# Antibody mutations against a rotifer DUF4476 domain

A lone tryptophan, last in its chain, is the most distinctive residue of the site explored here on a DUF4476 domain-containing protein from Rotaria. Every structure and binding effect below is computed, and none has been measured.

Target sequence: MNSSMFDYLVRTVKKNNCPIYQMETIQVAIGAAGQVSGSQVAQLLKSVSTDDDKLELAKMAYGYAVDPASYATIVGETFSSSYTKAVLNAYIQRHW

Starting antibody Fv: VH: QVQLVESGGGVVQPGGSLRLSCAASGFTFSSSAMHWVRQVPGKGLEWVAIIWEDESQKYYADSVQGRFTISRDNSKKTLFLRMNSLRAEDTAVYYCAKVINNNRAIEYWGQGTLVTVSS VL: DIQMTQSPSTLSASVGDRVTITCRASQGVKLFLAWYQQKPGKAPKLLIYKASTLQSGVPSRFSGSGSGTEFTLTITSLQPEDFATYYCQQESRGYTFGQGTKVEIK

Modelled complex:
Amino acid sequence: MNSSMFDYLVRTVKKNNCPIYQMETIQVAIGAAGQVSGSQVAQLLKSVSTDDDKLELAKMAYGYAVDPASYATIVGETFSSSYTKAVLNAYIQRHW
Amino acid sequence: QVQLVESGGGVVQPGGSLRLSCAASGFTFSSSAMHWVRQVPGKGLEWVAIIWEDESQKYYADSVQGRFTISRDNSKKTLFLRMNSLRAEDTAVYYCAKVINNNRAIEYWGQGTLVTVSS
Amino acid sequence: DIQMTQSPSTLSASVGDRVTITCRASQGVKLFLAWYQQKPGKAPKLLIYKASTLQSGVPSRFSGSGSGTEFTLTITSLQPEDFATYYCQQESRGYTFGQGTKVEIK
């Protein structure tokens, strides 16, 4: 995702604490950009409150990730539970 | 300067085994995903396997799943492919390949090593 | 598995010609498409990645376009050194190569 689009997205997501709007806004923007990095995903997930919502976004965004080898490590740092990290790793093994 | 040098190719009988090696230099090997890709002489390219910098993440083409094992030794900057239960259709030039940092595309290829499976 | 189909299989052209090679995916691959050049007896060389990003050291006469299921490699002024076989590869889900397009210089 280009830096200007990414900066706008980060600010937009920070301003709105509604989980539904955060989820839709992030998914639409990643789809429109066509590509995203693990570090960009991790930064977006910092505004998302629950591991369940983080995990849903992380799974969707993986299909757009430019850095699949480091993705789970970078994005997994935003999870509060090691269980959620394990679920993401299992998802990536099936969808690599 | 990135260099990838494959070795260990040769002639084997069907059902035999072989281990390919790839010596890597000119980049941080331990931070890079690595591929094996093969090509039947005069034919197209076929992806074989990938290993992440972490050995716990390995993936294989369906045609080699259960017969081939990709591995790496980061201290020796070496990639391996152990090939068991070899078949005639495994005859190919095998390339070691490195991805672009922060990308999925293959950036550098070795010169390849020939594996011939013949009775 | 995502199938990649290139056309044409073989192409003959003169020095200076504009050459176009197409690659179609059986499923959407977003922007995860690369183009490689392979000369006889040599390993493949990366030309383009992310559908349209030119690899460092590749001449600007090469360009890529497309997204989703349909992609194009263009050579705007064919040179003698461009005689080669060209492959597309998707990297969206697994890694699948096209069958190749051989470009022959008249």

H: and L: mark the antibody's heavy and light chains, each numbered sequentially, and unprefixed residues belong to the target. Each variant is compared with its parent, the best design so far. The starting antibody has no reliable binding pose.

## 1. H:A33Q

Problem: What does H:A33Q do in CDR-H1?

Solution: It is predicted to diminish binding. Neither the alanine nor the larger, polar glutamine yields a dependable pose, so contacts cannot explain the difference. The parent stays.

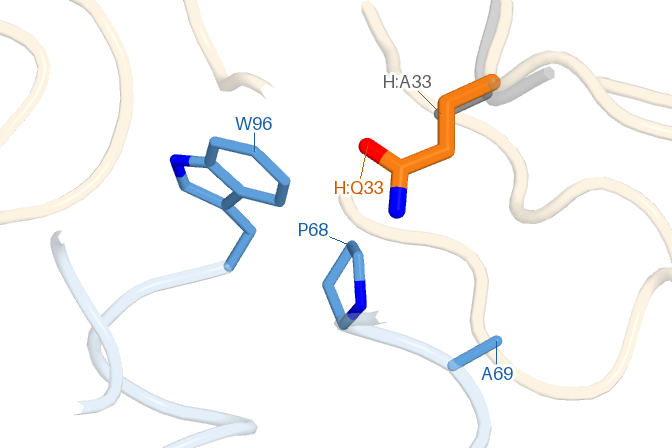
H:A33Q near P68, A69 and W96, with the parent overlaid on the new pose, the old side chain gray, the new one orange and target residues blue. Only one of the repeated predictions is pictured each time, with dashes for its possible hydrogen bonds; the description keeps to bonds found in a majority of the models.

## 2. L:S92P

Problem: How does CDR-L3 respond to L:S92P?

Solution: Predicted binding diminishes, and serine stays. Proline restricts a loop's backbone, but with both poses uncertain, the cause remains open.

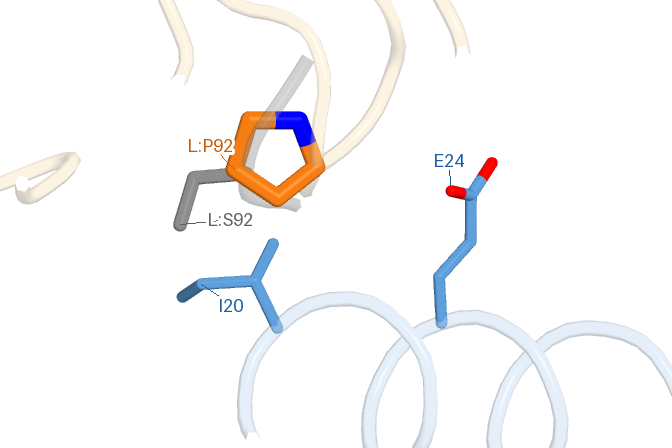
L:S92P near I20 and E24, with the parent overlaid on the new pose.

## 3. H:N103G

Problem: What follows from H:N103G in CDR-H3?

Solution: This mutation is predicted to boost binding and is carried forward. A credible pose emerges, with H:G103 forming a backbone-to-backbone hydrogen bond to V66. Lacking a side chain, glycine may let the loop bend or approach more closely than asparagine allows.

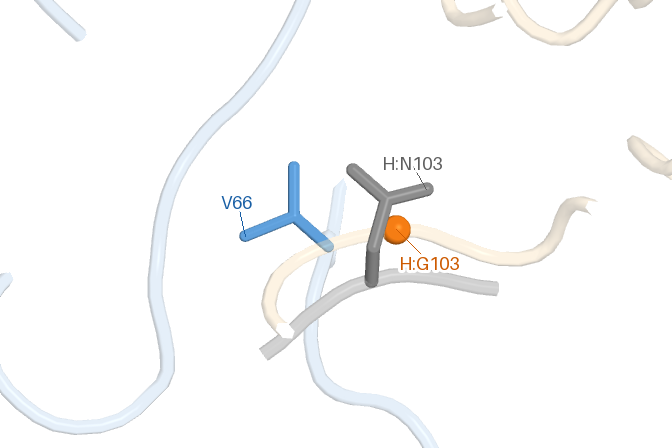
H:N103G beside V66.

## 4. L:Y95I

Problem: How does L:Y95I fare in CDR-L3?

Solution: A boost in binding is predicted, making this the new parent. Tyrosine rests against W96, whereas isoleucine only grazes it.

CDR-H3 also rearranges. H:G103 loses its bond to V66, and H:R104 gives up its bonds to the Y62 and A65 backbones to lie against W96. H:N102 now meets A69 through packing and a backbone hydrogen bond. The smaller side chain may make room for this arrangement.

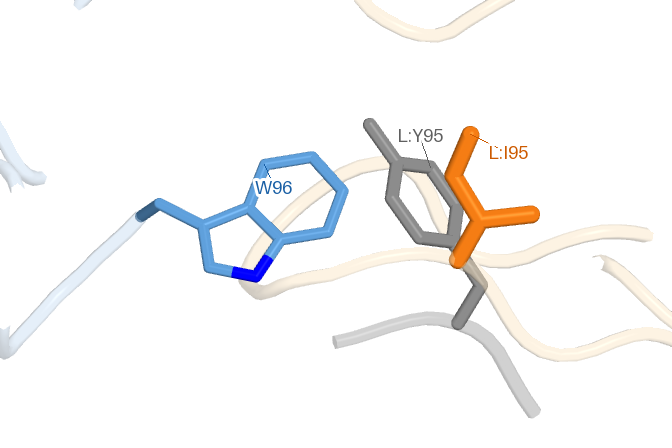
L:Y95I beside W96.

## 5. L:R93V

Problem: What happens with L:R93V in the same loop?

Solution: Binding is predicted to diminish sharply, so arginine stays. It hydrogen-bonds to the R94 backbone and lies against H95, while the valine variant has no reliable pose. Short, nonpolar valine probably lacks the reach and hydrogen-bond donors needed at this helix end.

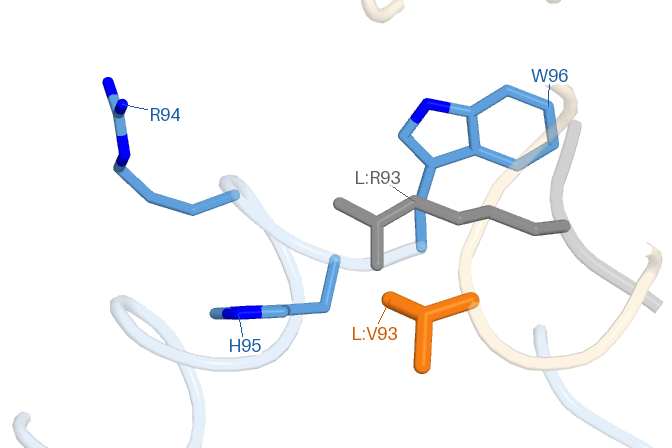
L:R93V near R94, H95 and W96.

## 6. H:W52F+H:E53Q

Problem: What does H:W52F+H:E53Q do in CDR-H2?

Solution: Together they are predicted to boost binding, and both join the parent. Phenylalanine keeps tryptophan's contact with A69 but loses I92. Glutamine brushes A69 and S70, where glutamate has no lasting contact. Elsewhere, H:H35 meets W96, L:F32 meets Q35, and H:N102 gains a hydrogen bond to S70.

A smaller ring or a neutral amide may fit better here, but neither mutation is tested alone.

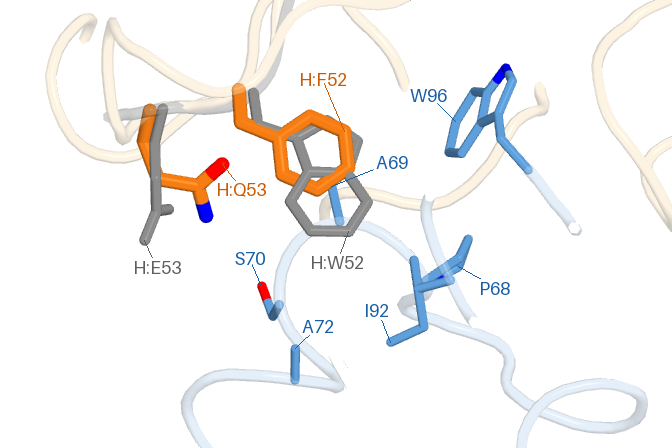
H:W52F+H:E53Q near A69, S70, I92 and W96.

## 7. L:F32R+L:G94A

Problem: What comes of L:F32R+L:G94A, in CDR-L1 and CDR-L3?

Solution: The pair is predicted to diminish binding greatly and is dropped. In the parent, L:F32 nestles against Q35, Y64, A65 and V66, and L:G94 forms a backbone hydrogen bond with W96. The variant has no dependable pose. Arginine may suit the largely nonpolar patch poorly, or alanine may distort the loop; the effects cannot be separated.

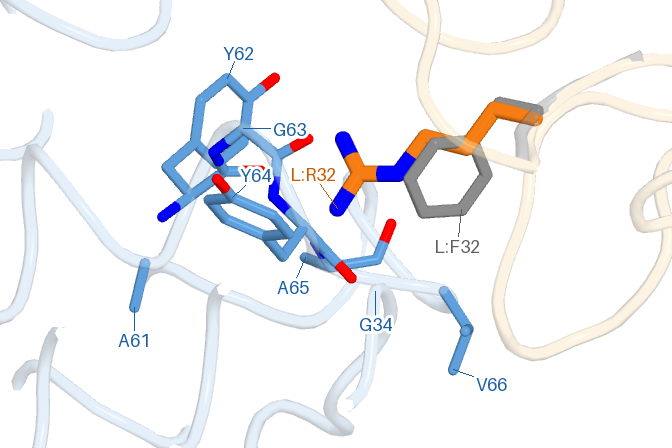
L:F32R near Y64, A65 and V66, with the variant overlaid on the parent's pose.

## 8. H:N102M

Problem: How does CDR-H3 respond to H:N102M?

Solution: Predicted binding diminishes steeply, and the parent stays. Asparagine sits against A69, bonds to it through the backbone and hydrogen-bonds to S70. With methionine, the pose becomes uncertain, suggesting that a longer, nonpolar side chain cannot fill this role.

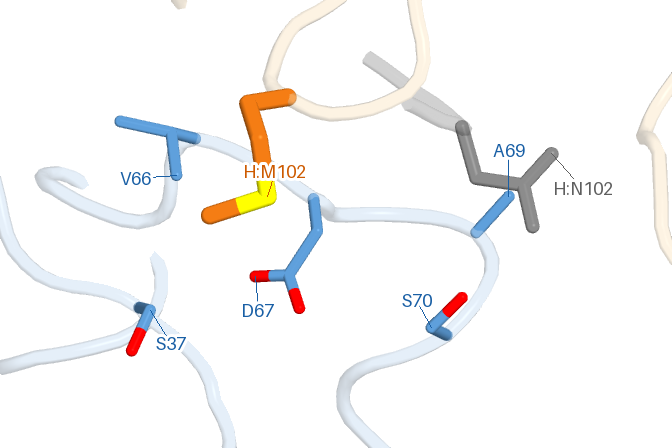
H:N102M near D67, A69 and S70, with the variant overlaid on the parent's pose.

## 9. L:K50Q

Problem: What is the effect of L:K50Q in CDR-L2?

Solution: It is predicted to boost binding and enters the parent. Lysine only skims Q35 and V66, while glutamine settles against both. A neutral amide is probably easier to bury beside these uncharged residues.

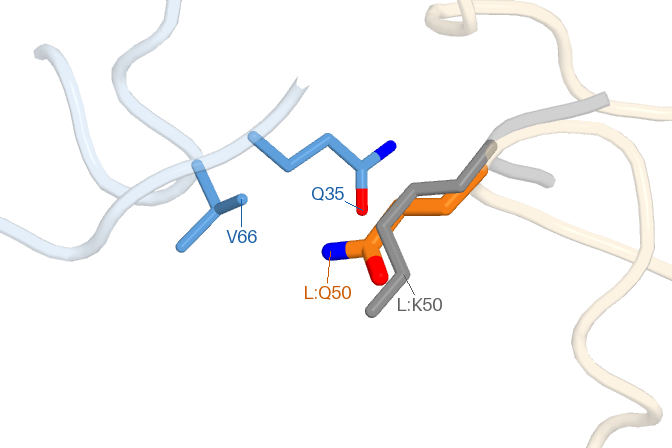
L:K50Q beside Q35 and V66.

## 10. L:K30N

Problem: How does L:K30N fare in CDR-L1?

Solution: The prediction is diminished binding, so lysine stays. It lies along G63 and Y64 and hydrogen-bonds to the G63 backbone. Asparagine merely brushes G34, G63 and Y64, and neighboring L:L31 loses its packing with G34. The shorter side chain seems unable to span the gap.

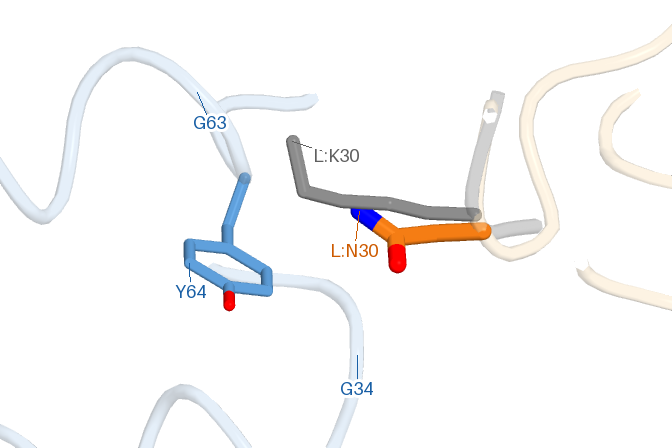
L:K30N near G34, G63 and Y64.

## 11. H:N102E

Problem: What does H:N102E do in CDR-H3?

Solution: Binding is predicted to diminish greatly, and the mutation is dropped. Asparagine's contacts with A69 and S70 give way to a faint touch on V66, while H:G103 regains its backbone bond to V66. Glutamate's extra length may displace the loop, and its charge may sit badly near D67.

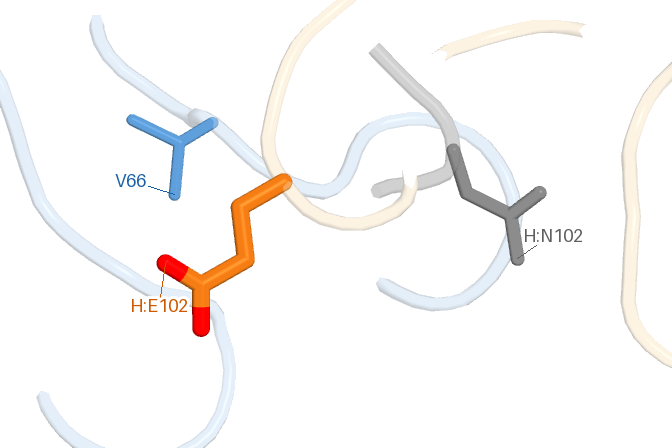
H:N102E near V66, with the parent overlaid on the new pose.

## 12. L:E91S

Problem: What follows from L:E91S in CDR-L3?

Solution: This variant is predicted to diminish binding sharply and is set aside. Neither residue touches the target consistently, yet CDR-H3 reverts to its earlier arrangement. H:N102 releases A69 and S70, H:G103 bonds to V66, and H:R104 bonds to the Y62 and A65 backbones. Glutamate may support the loop from within the antibody, though the target contacts cannot establish this.

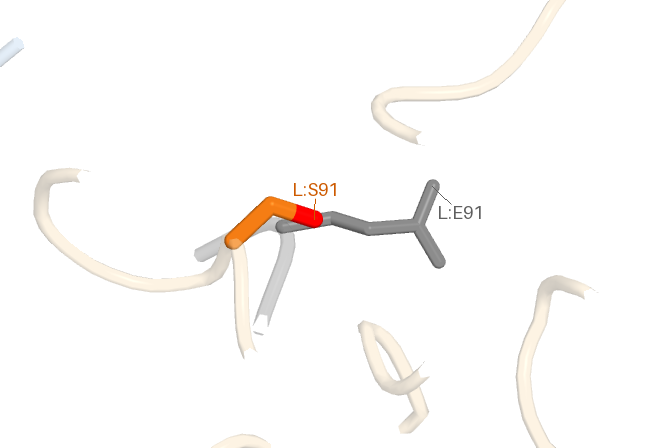
L:E91S, with no target residue close enough to show.

## 13. H:N101D

Problem: What happens with H:N101D in CDR-H3?

Solution: Predicted binding diminishes greatly, so asparagine stays. It lightly touches V66 and D67, whereas aspartate makes no lasting contact. Again H:N102 loses A69 and S70 as H:G103 returns to V66. Since the side chains are similar in size, repulsion from D67 is a plausible cause.

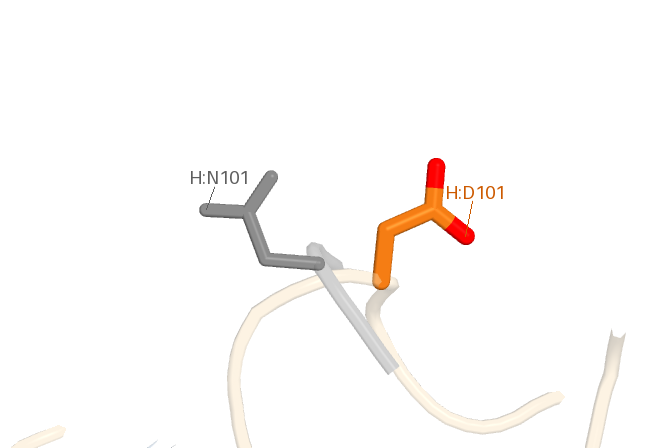
H:N101D, with no target residue close enough to show.

## 14. H:N102D

Problem: How does H:N102D fare in the same loop?

Solution: It is predicted to diminish binding and is not kept. Aspartate retains the backbone bond to A69 and lies against D67, A69 and S70, but loses the hydrogen bond to S70. The penalty is smaller than with methionine or glutamate, suggesting that short length preserves the fit while a neutral amide better suits the surroundings.

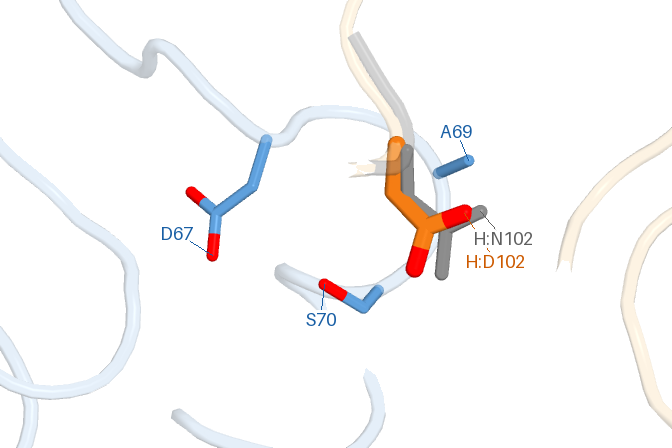
H:N102D beside D67, A69 and S70.

## 15. H:R104F

Problem: What is the effect of H:R104F in CDR-H3?

Solution: Binding is predicted to diminish steeply, and arginine stays. It rests against P68 and hydrogen-bonds to the W96 backbone, whereas phenylalanine leaves no trustworthy pose. Because W96 ends the chain, its backbone carries a carboxylate, which probably favors a positive hydrogen-bond donor over a nonpolar ring.

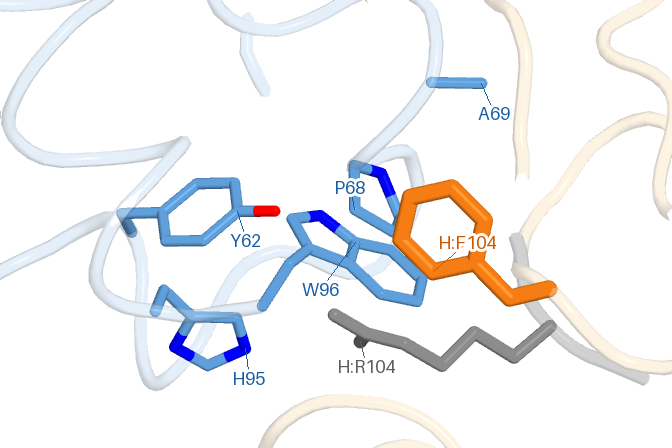
H:R104F near P68, H95 and W96.

## What the target wants

The best design is variant 9, carrying H:N103G+L:Y95I+H:W52F+H:E53Q+L:K50Q. It has a confidently modelled interface and is predicted to bind far better than the start.

Final antibody Fv: VH: QVQLVESGGGVVQPGGSLRLSCAASGFTFSSSAMHWVRQVPGKGLEWVAIIFQDESQKYYADSVQGRFTISRDNSKKTLFLRMNSLRAEDTAVYYCAKVINNGRAIEYWGQGTLVTVSS VL: DIQMTQSPSTLSASVGDRVTITCRASQGVKLFLAWYQQKPGKAPKLLIYQASTLQSGVPSRFSGSGSGTEFTLTITSLQPEDFATYYCQQESRGITFGQGTKVEIK

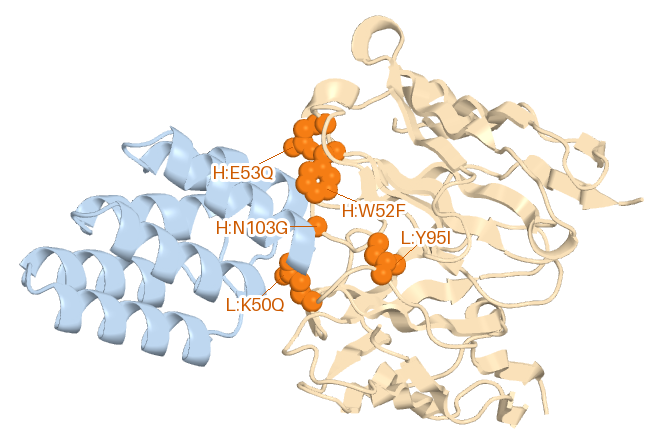
The final complex, with the target pale blue, the antibody pale orange and side chains that differ from the start as orange spheres.

Around W96, the predictions favor nonpolar packing combined with hydrogen bonds to the backbone. H:W47, H:I50 and H:Y59 supply the packing, although none is varied here. H:R104 and L:G94 bond to W96, and the long L:R93 reaches R94. Isoleucine is preferred to tyrosine at L:95.

At A69 and S70, they favor a short, neutral amide at H:102 and glycine at H:103. H:F52 packs against A69 and H:Q53 bonds to its backbone, though their benefit is shown only as a pair.

Across Q35 and G63 to V66, the favored design offers an aromatic ring at L:32, neutral glutamine at L:50 and a long lysine at L:30.

The predictions argue against acids at H:101 or H:102, longer side chains at H:102, and nonpolar replacements for L:R93 or H:R104. They also favor keeping L:E91, which appears to support the interface without steadily touching the target.